# Nanobody variants against UPF0235 protein ADN00_00080

The target is UPF0235 protein ADN00_00080 from Chloroflexota.

Target sequence: MKSNSPKFKDGKTGVALTVRVTPRSKKNEIVEILDDGTLKIRLTAPPLEGRANKVLIQFLAEVLSVSESRIDIVAGETGRNKLVTIEDMDAKDLQARISLALGVKKD

Starting nanobody (VHH), numbered sequentially rather than by an antibody scheme: QVQLVESGGGLVQVGGSLRLSCVVSGSTGIMLLMGWYRQAPGKRREMVADIWRSGDADYAGSVKGRFTISRDNAKKTSYLQMNNVKPEDTGVYYCRLYSRGEYWGQGTQVTVSS

A model of the two together, with the target as the first chain:
Amino acid sequence: MKSNSPKFKDGKTGVALTVRVTPRSKKNEIVEILDDGTLKIRLTAPPLEGRANKVLIQFLAEVLSVSESRIDIVAGETGRNKLVTIEDMDAKDLQARISLALGVKKD
Amino acid sequence: QVQLVESGGGLVQVGGSLRLSCVVSGSTGIMLLMGWYRQAPGKRREMVADIWRSGDADYAGSVKGRFTISRDNAKKTSYLQMNNVKPEDTGVYYCRLYSRGEYWGQGTQVTVSS
């Protein structure tokens, strides 16, 4: 189950989010939440496929306070739009952690 | 309960055009990503195109400029317009949906004849 399969298929709990990545930035940061719920994220990594994905997973693990092993990129591995899954998390928990990371209260 | 049904596959001559459709039925929730993948005999299934909820599209390098993905959210349908097809485009084309989970269609055969 390490490859491209979503972790949800086996009855496991988890959540998915979309991310738009801007590489070659000065620092790793969440810039904003777009109107469709996508996280716009700047990364320091060059636009090389594997490096940006590794940095993204490390960054998300840090800012959301989850281990890297719970995070997968299941689509968009070579592009700037990415579909990310996080194991053992629900949408409410994810929203709270994103809000905390941005310092913004929602609703 | 969620089903993805591909249509539009078949035989097409080199340089020709073909349009694939994928209709989604059932209760899916938000359709975050719709995509098309393909698999030639003896090869791994590979991404051809993805279209995101935002409307952005991504393409494999081998099809960029020749193929166009689109989606109609009201009809719960994605389309793959294949132009200027080449022999290497031959394979089974699968529709992919990511929403509450990941879903795949059964595939439709595209054969490019020289």

All structures and binding outcomes below come from prediction, not measurement.

## 1. Asp56→Glu/Asp58→Glu

Against the target, the Asp56→Glu/Asp58→Glu mutant is predicted to perform worse than the starting design. Both aspartates lie in the binder's CDR2, where Asp56 grazes target Arg20 and Asn81, and Asp58 grazes target Gly79 and Asn81. Glutamate keeps the charge but adds a methylene. The mutant has no reliable bound model, so the cause is unclear, and the starting sequence remains the working design.

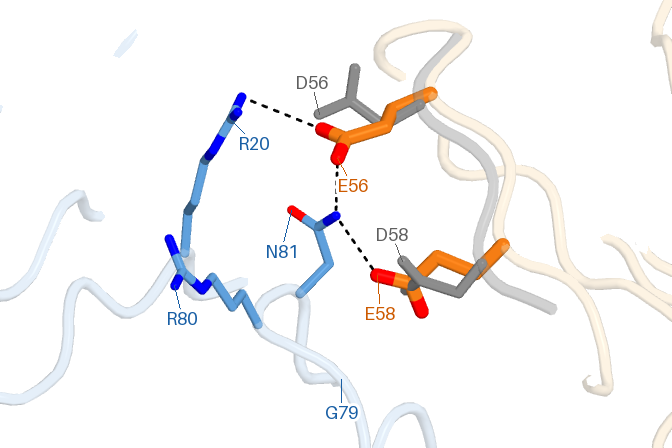
Asp56→Glu/Asp58→Glu, with old side chains in gray, new ones in orange, and target Arg20, Gly79, Arg80 and Asn81 in blue. These views use one predicted model apiece and draw its polar contacts as dashes; some don't hold up in repeat predictions, and the text doesn't count them.

## 2. Ala57→Arg/Arg100→Asn

The Ala57→Arg/Arg100→Asn pair is computed to be affinity-enhancing. Binder position 57 in CDR2 makes no lasting contact with either side chain. In CDR3, Arg100 brushes target Phe8, while Asn100 brushes both Pro6 and Phe8. Nearby, binder Glu102 gains a backbone-to-backbone hydrogen bond with target Lys7. CDR3 may lie more comfortably along the target's N-terminal segment, although neither change can be credited alone. Both are carried forward.

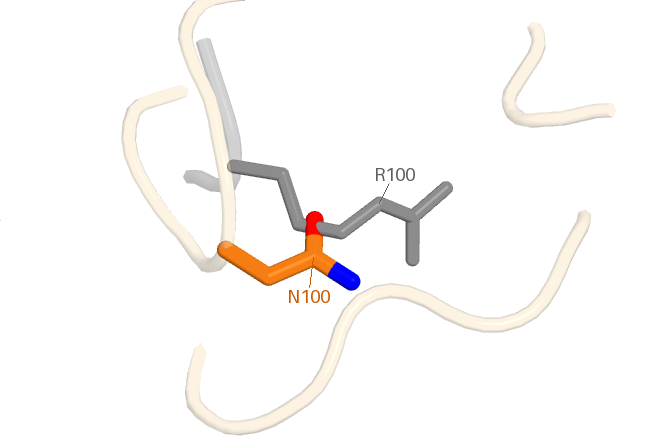
Arg100→Asn, with no target residue near enough to be drawn.

## 3. Asp56→Leu/Tyr98→Trp

The modelled affinity of Asp56→Leu/Tyr98→Trp appears lower than that of the working design. In that design, binder Asp56 now forms a salt bridge with target Arg20 and a hydrogen bond with target Asn81; leucine only skims them. In CDR3, Trp98 keeps the tyrosine's packing against target Phe8, Val74 and Leu83 and adds Thr85.

The binder also shifts, its Leu32 leaving target Thr18 and its Glu102 losing the bond to target Lys7. The lost polar contacts may outweigh the added packing, and the mutant is dropped.

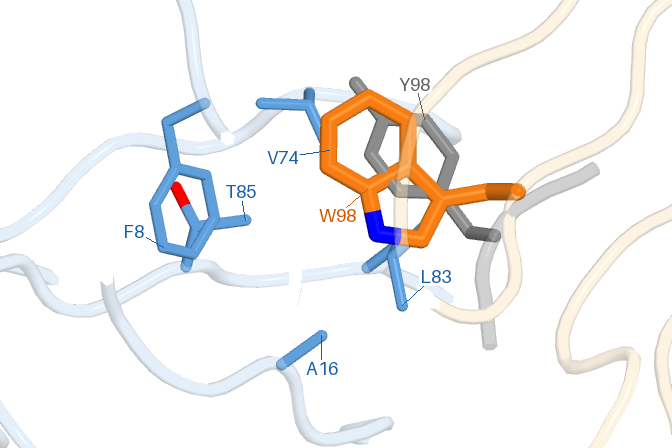
Tyr98→Trp beside target Phe8, Ala16, Val74, Leu83 and Thr85.

## 4. Ile30→Asn

The predicted effect of Ile30→Asn is neutral for binding. Neither side chain at this CDR1 position holds a contact with the target, which may explain why a polar amide can replace a hydrophobic group. Binder Leu32 loses its packing against target Thr18 at no evident cost. The working design keeps Ile30.

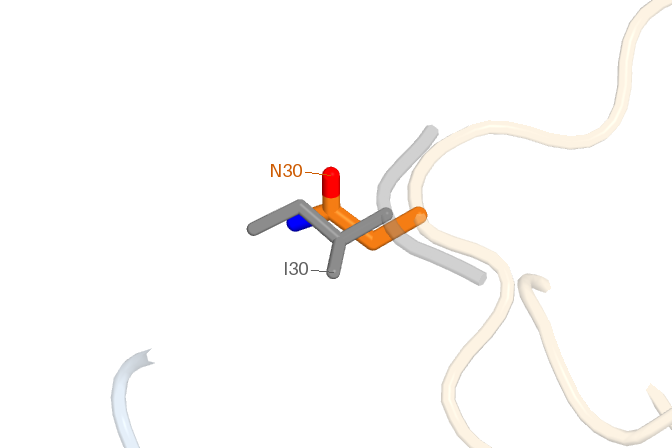
Ile30→Asn, with no target residue within drawing range.

## 5. Arg53→His/Asp56→Arg

In the computations, Arg53→His/Asp56→Arg is predicted to weaken binding greatly. Binder Arg53 in CDR2 rests against target Asp36, and Asp56 pairs with target Arg20 and Asn81. Histidine is shorter and mostly uncharged, while arginine at 56 would bring a positive charge toward target Arg20. Repulsion is plausible, but no dependable complex is available to show it. Neither change is kept.

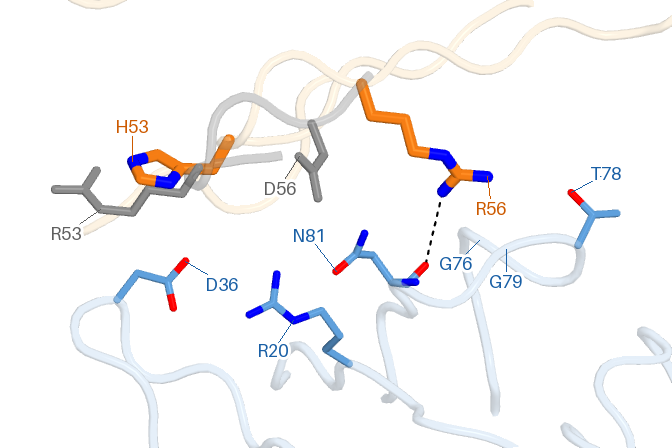
Arg53→His/Asp56→Arg with target Arg20, Asp36, Gly76, Thr78, Gly79 and Asn81.

## 6. Asp56→Glu/Arg96→His

The Asp56→Glu/Arg96→His mutant is expected to bind far less strongly. Binder Arg96 in CDR3 donates a hydrogen bond to the backbone of target Val74, which the shorter histidine may fail to reach. Glutamate at 56 could also disturb the geometry of the contacts with target Arg20 and Asn81. The mutant cannot be placed with confidence, and it is discarded.

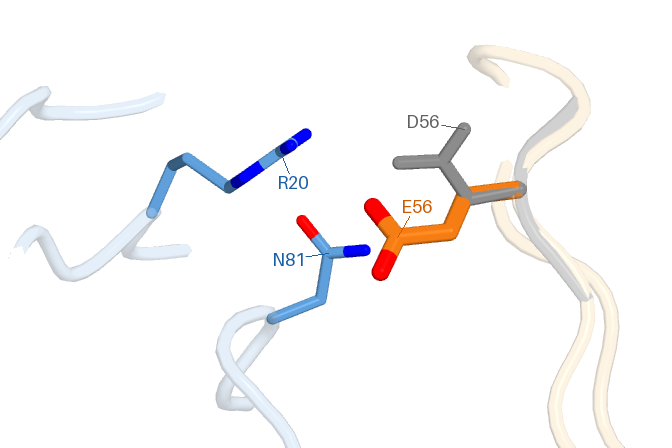
Asp56→Glu laid onto the earlier design's pose, with target Arg20 and Asn81.

## 7. Arg53→Gly/Asp56→Lys

Against the target, Arg53→Gly/Asp56→Lys is predicted to perform far worse than the working design. Glycine removes the side chain that meets target Asp36 and may loosen CDR2. Lysine reverses the charge facing target Arg20. No trustworthy pose emerges, and the mutant is rejected. As in mutant 5, a positive charge at binder position 56 may be poorly tolerated, though both mutants also lose Arg53.

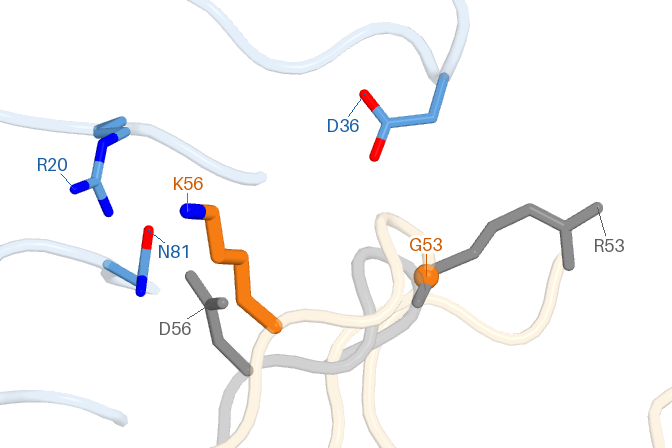
Arg53→Gly/Asp56→Lys with target Arg20, Asp36 and Asn81.

## 8. Trp52→Leu

Trp52→Leu is computed to be affinity-reducing. This CDR2 tryptophan covers target Thr18, Ala75, Gly76, Asn81, Lys82 and Leu83, whereas the smaller leucine reaches only Thr18 and Asn81.

The binder moves, and its Ile30 gains packing against target Lys2 and Ser3 and a backbone hydrogen bond with target Asn4. However, binder Leu32 leaves target Ala16, and binder Asp56 loses its bonds to target Arg20 and Asn81. In this sequence, the gains apparently fail to cover the losses, and the working design keeps Trp52.

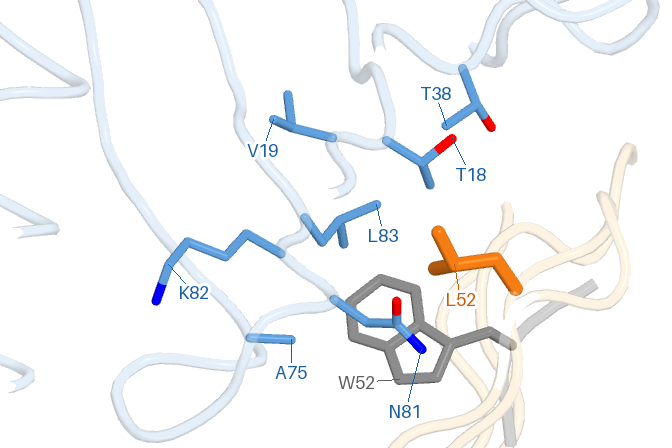
Trp52→Leu among target Thr18, Val19, Thr38, Ala75, Asn81, Lys82 and Leu83.

## 9. Arg96→Glu/Gly101→Lys

The modelled affinity of Arg96→Glu/Gly101→Lys is much lower than that of the working design. A charged glutamate cannot replace arginine as a hydrogen-bond donor to the backbone of target Val74. Lysine adds bulk and charge where Gly101, also in CDR3, lightly touches target Pro6, Lys7 and Phe8. Either could be harmful, but the bound arrangement is too uncertain to tell. Neither is retained.

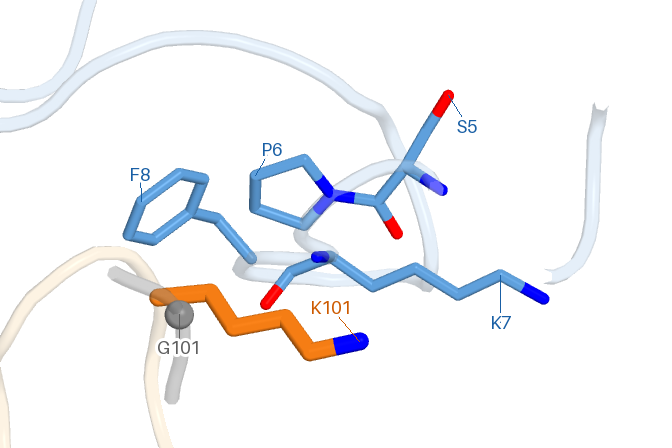
Gly101→Lys laid onto the earlier design's pose, with target Ser5, Pro6, Lys7 and Phe8.

## 10. Arg96→Gly/Ser99→Ala

The predicted effect of Arg96→Gly/Ser99→Ala is strongly unfavorable for binding. Glycine deletes the side chain that bonds to target Val74, while alanine removes only a hydroxyl from a CDR3 residue in marginal contact with target Phe8 and Ala16. The loss of binder Arg96 is the likelier cause, although no reliable structure confirms this. The working design is unchanged.

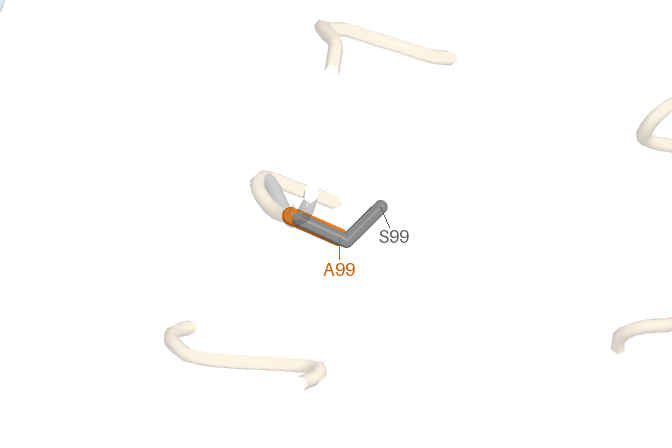
Ser99→Ala laid onto the earlier design's pose, with no target residue close enough to be drawn.

## 11. Tyr98→Trp

On its own, Tyr98→Trp is predicted to strengthen binding. The larger ring keeps the contacts with target Phe8, Val74 and Leu83 and extends to Ala16 and Thr85. Fuller coverage of this mostly hydrophobic patch seems to outweigh the loss of the backbone bond between binder Glu102 and target Lys7.

Trp98 enters the working design. Mutant 3 differs from this one only by Asp56→Leu, which points to the leucine as the liability there.

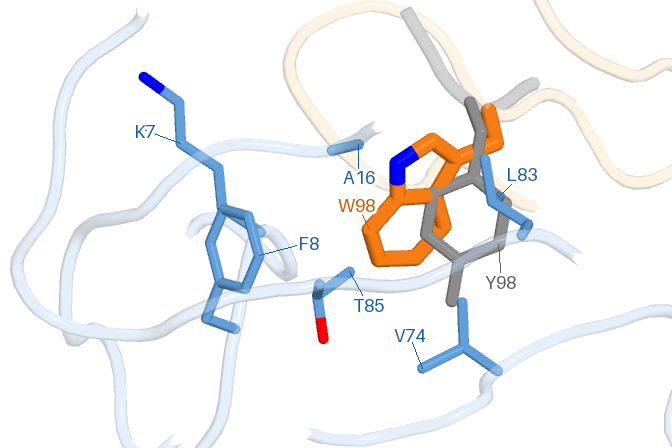
Tyr98→Trp with target Lys7, Phe8, Ala16, Val74, Leu83 and Thr85.

## 12. Leu33→Tyr/Ser99→Ala

The Leu33→Tyr/Ser99→Ala mutant is expected to bind more strongly. In CDR1, Leu33 lies against target Leu83, and tyrosine reaches target Ala75 as well. Binder Ser99 has no persistent contact at this stage, while Ala99 just meets target Pro6. Broader aromatic packing is a reasonable explanation, but the changes are not tested separately. Both are kept, and the tolerance of Ala99 adds to the suspicion against Arg96→Gly in mutant 10.

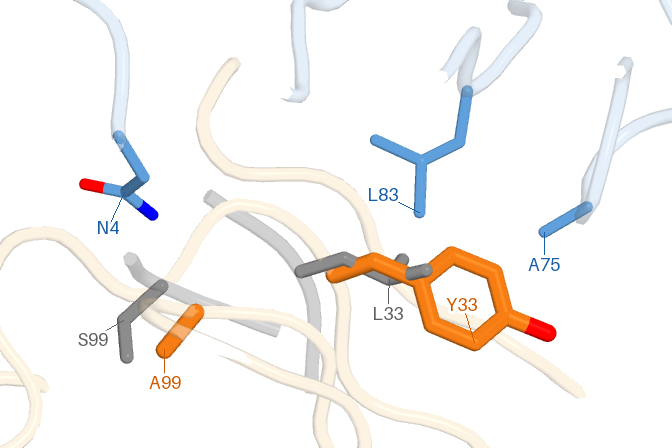
Leu33→Tyr/Ser99→Ala with target Asn4, Ala75 and Leu83.

## 13. Ile30→Asp/Ser54→Lys

Against the target, Ile30→Asp/Ser54→Lys is predicted to perform worse than the working design. Binder position 30 stays without a stable contact. In CDR2, Ser54 only grazes target Asp36, whereas lysine packs against it and forms a salt bridge with target Asp35, and the binder shifts. These apparently favorable contacts do not explain the decline. The mutant is set aside.

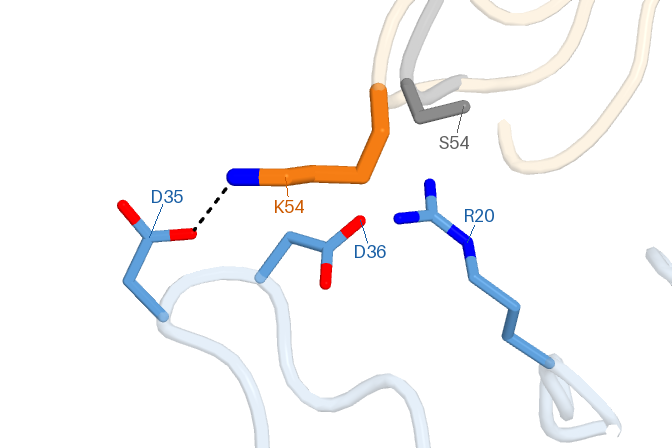
Ser54→Lys with target Arg20, Asp35 and Asp36.

## 14. Asp56→Leu

Asp56→Leu alone is computed to be affinity-reducing. Leucine preserves the packing against target Asn81 but gives up the hydrogen bond to it and the salt bridge with target Arg20. In this pose, with binder Trp52 in place, a nonpolar side chain seems to offer nothing in exchange for the carboxylate. The result agrees with mutant 3, and the change is not adopted.

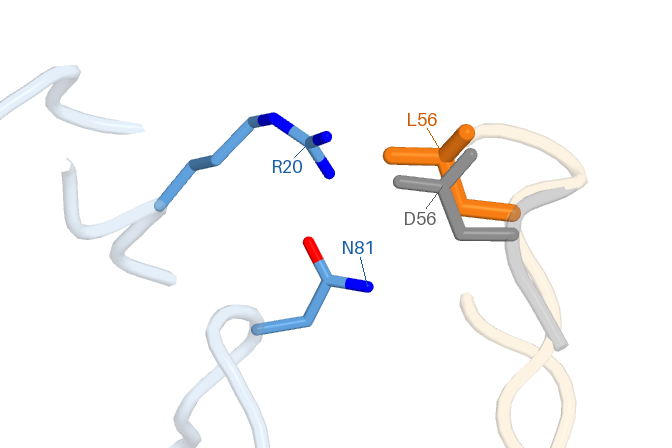
Asp56→Leu beside target Arg20 and Asn81.

## 15. Arg96→Leu/Ala99→Gln

The modelled affinity of Arg96→Leu/Ala99→Gln falls far below that of the working design. Binder Leu96 loses the hydrogen bond to target Val74 and finds no regular partner. The pose changes, and binder position 99 trades a glancing contact with target Pro6 for one with Ala16. The mutant is discarded. Every replacement of Arg96 accompanies a large predicted loss, suggesting that its bond matters, although each comes with a second change.

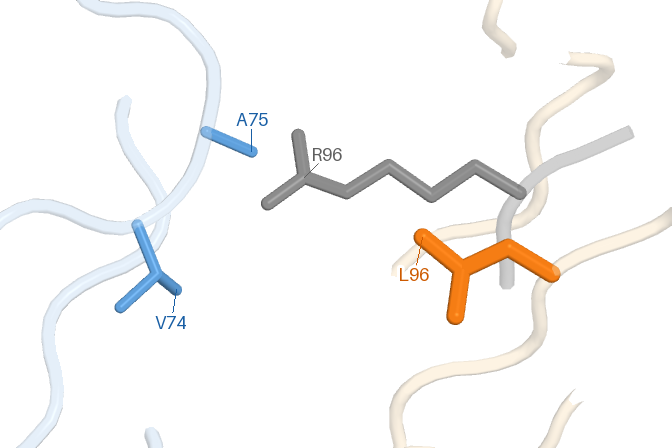
Arg96→Leu with target Val74 and Ala75.

## 16. Ile30→Asn/Trp52→Leu/Asp56→Leu

The predicted effect of Ile30→Asn/Trp52→Leu/Asp56→Leu is favorable for binding. The binder repositions, and its previously unengaged position 30 makes a backbone hydrogen bond with target Asn4. Binder Leu52 retains only target Thr18 and Asn81 from the tryptophan's footprint. Binder Leu56 gives up the salt bridge but packs against target Arg20 and Leu34 and makes a backbone hydrogen bond with Asn81.

Elsewhere, binder Asp50 gains packing and a hydrogen bond with target Asn81, and binder Ser54 gains a backbone hydrogen bond with target Asp36. Binder Leu32 and Tyr33 lose contact with target Thr18 and Leu83, respectively.

Tried singly in earlier working designs, these changes are predicted to be neutral (Ile30→Asn) or harmful (either leucine). One interpretation is that the shift caused by Leu52 already breaks the Asp56 salt bridge, as in mutant 8, leaving a site better suited to leucine. All three changes are carried forward.

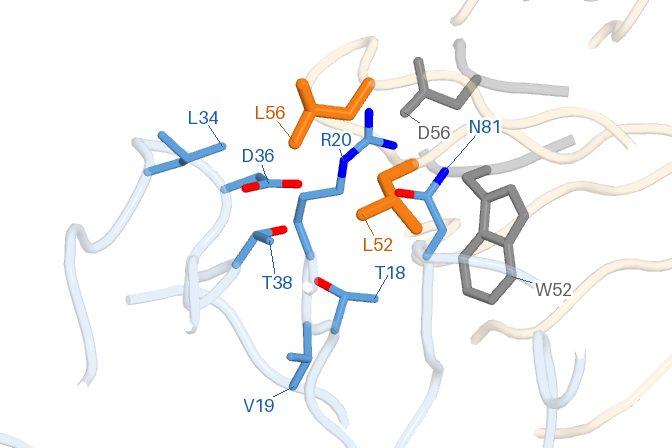
Trp52→Leu/Asp56→Leu with target Thr18, Val19, Arg20, Leu34, Asp36, Thr38 and Asn81.

## 17. Ser54→Ala

In the computations, Ser54→Ala is predicted to leave binding about unchanged. Alanine keeps the backbone hydrogen bond with target Asp36, although binder positions 53 and 54 both stop packing against that residue. The serine hydroxyl therefore appears dispensable. The working design retains Ser54.

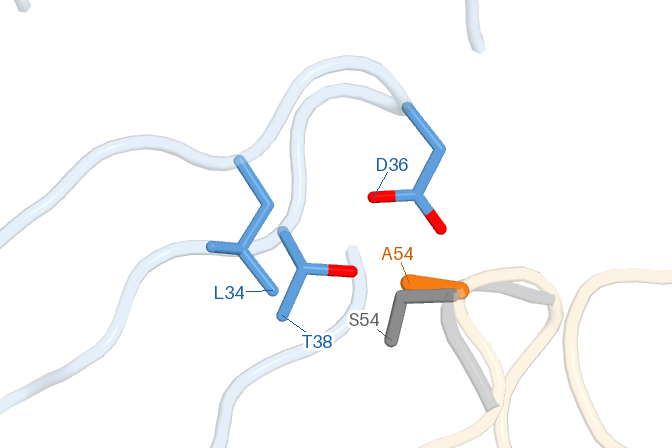
Ser54→Ala with target Leu34, Asp36 and Thr38.

## 18. Leu32→Ile/Asp50→Arg/Leu52→Ala

The Leu32→Ile/Asp50→Arg/Leu52→Ala mutant is expected to bind much less strongly. Isoleucine alters the branching of a CDR1 side chain that sits against target Asn4 and Leu83. In CDR2, a long, positive arginine replaces the aspartate bonded to target Asn81, and alanine removes most of the side chain touching target Thr18 and Asn81. Without a credible pose, the loss cannot be apportioned. None of the changes is kept.

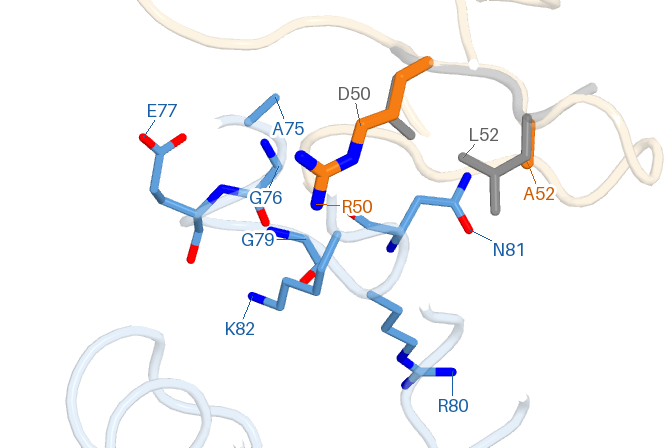
Asp50→Arg/Leu52→Ala laid onto the earlier design's pose, with target Ala75, Gly76, Glu77, Gly79, Arg80, Asn81 and Lys82.

## Final design and predicted preferences

Mutant 16 is the best design overall, with a confidently modelled interface and far better predicted binding than the start. It carries Ile30→Asn/Leu33→Tyr/Trp52→Leu/Asp56→Leu/Ala57→Arg/Tyr98→Trp/Ser99→Ala/Arg100→Asn.

Final sequence: QVQLVESGGGLVQVGGSLRLSCVVSGSTGNMLYMGWYRQAPGKRREMVADILRSGLRDYAGSVKGRFTISRDNAKKTSYLQMNNVKPEDTGVYYCRLWANGEYWGQGTQVTVSS

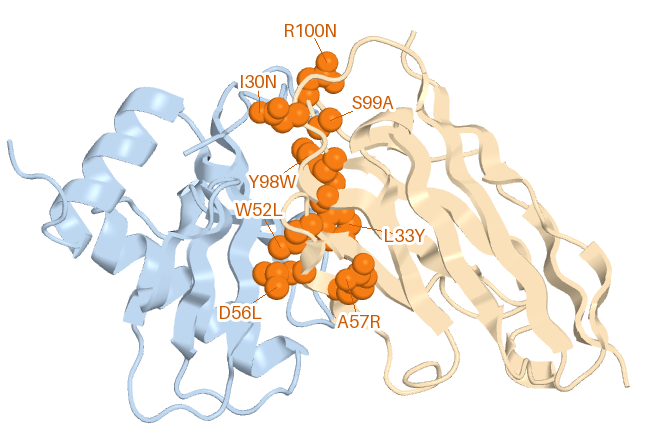
The final complex, with the target in pale blue, the binder in pale orange and side chains that differ from the start as orange spheres.

The predictions favor broad aromatic and aliphatic packing on the target's strands. Binder Trp98 covers target Val74, Leu83 and Thr85 along with Pro6, supported by binder Tyr33 on target Ala75 and Gly76 and binder Leu32 on target Asn4 and Leu83. They also favor a long hydrogen-bond donor, arginine, at binder position 96 to reach the backbone of target Val74.

In CDR2, positions 52 and 56 appear coupled: Trp52 is favored with Asp56, while two leucines, together with Asn30, do better still. In that arrangement, binder Asp50 bonds to target Asn81 and binder Asp58 to the backbone of target Arg80. Backbone hydrogen bonds also link binder positions 30 and 99 to target Asn4, position 54 to target Asp36 and position 57 to target Arg20.

The predictions disfavor introducing either CDR2 leucine alone. On the evidence of combined changes only, they also argue against replacing binder Arg96, placing glutamate or a positive residue at 56, and pairing arginine at 50 with alanine at 52.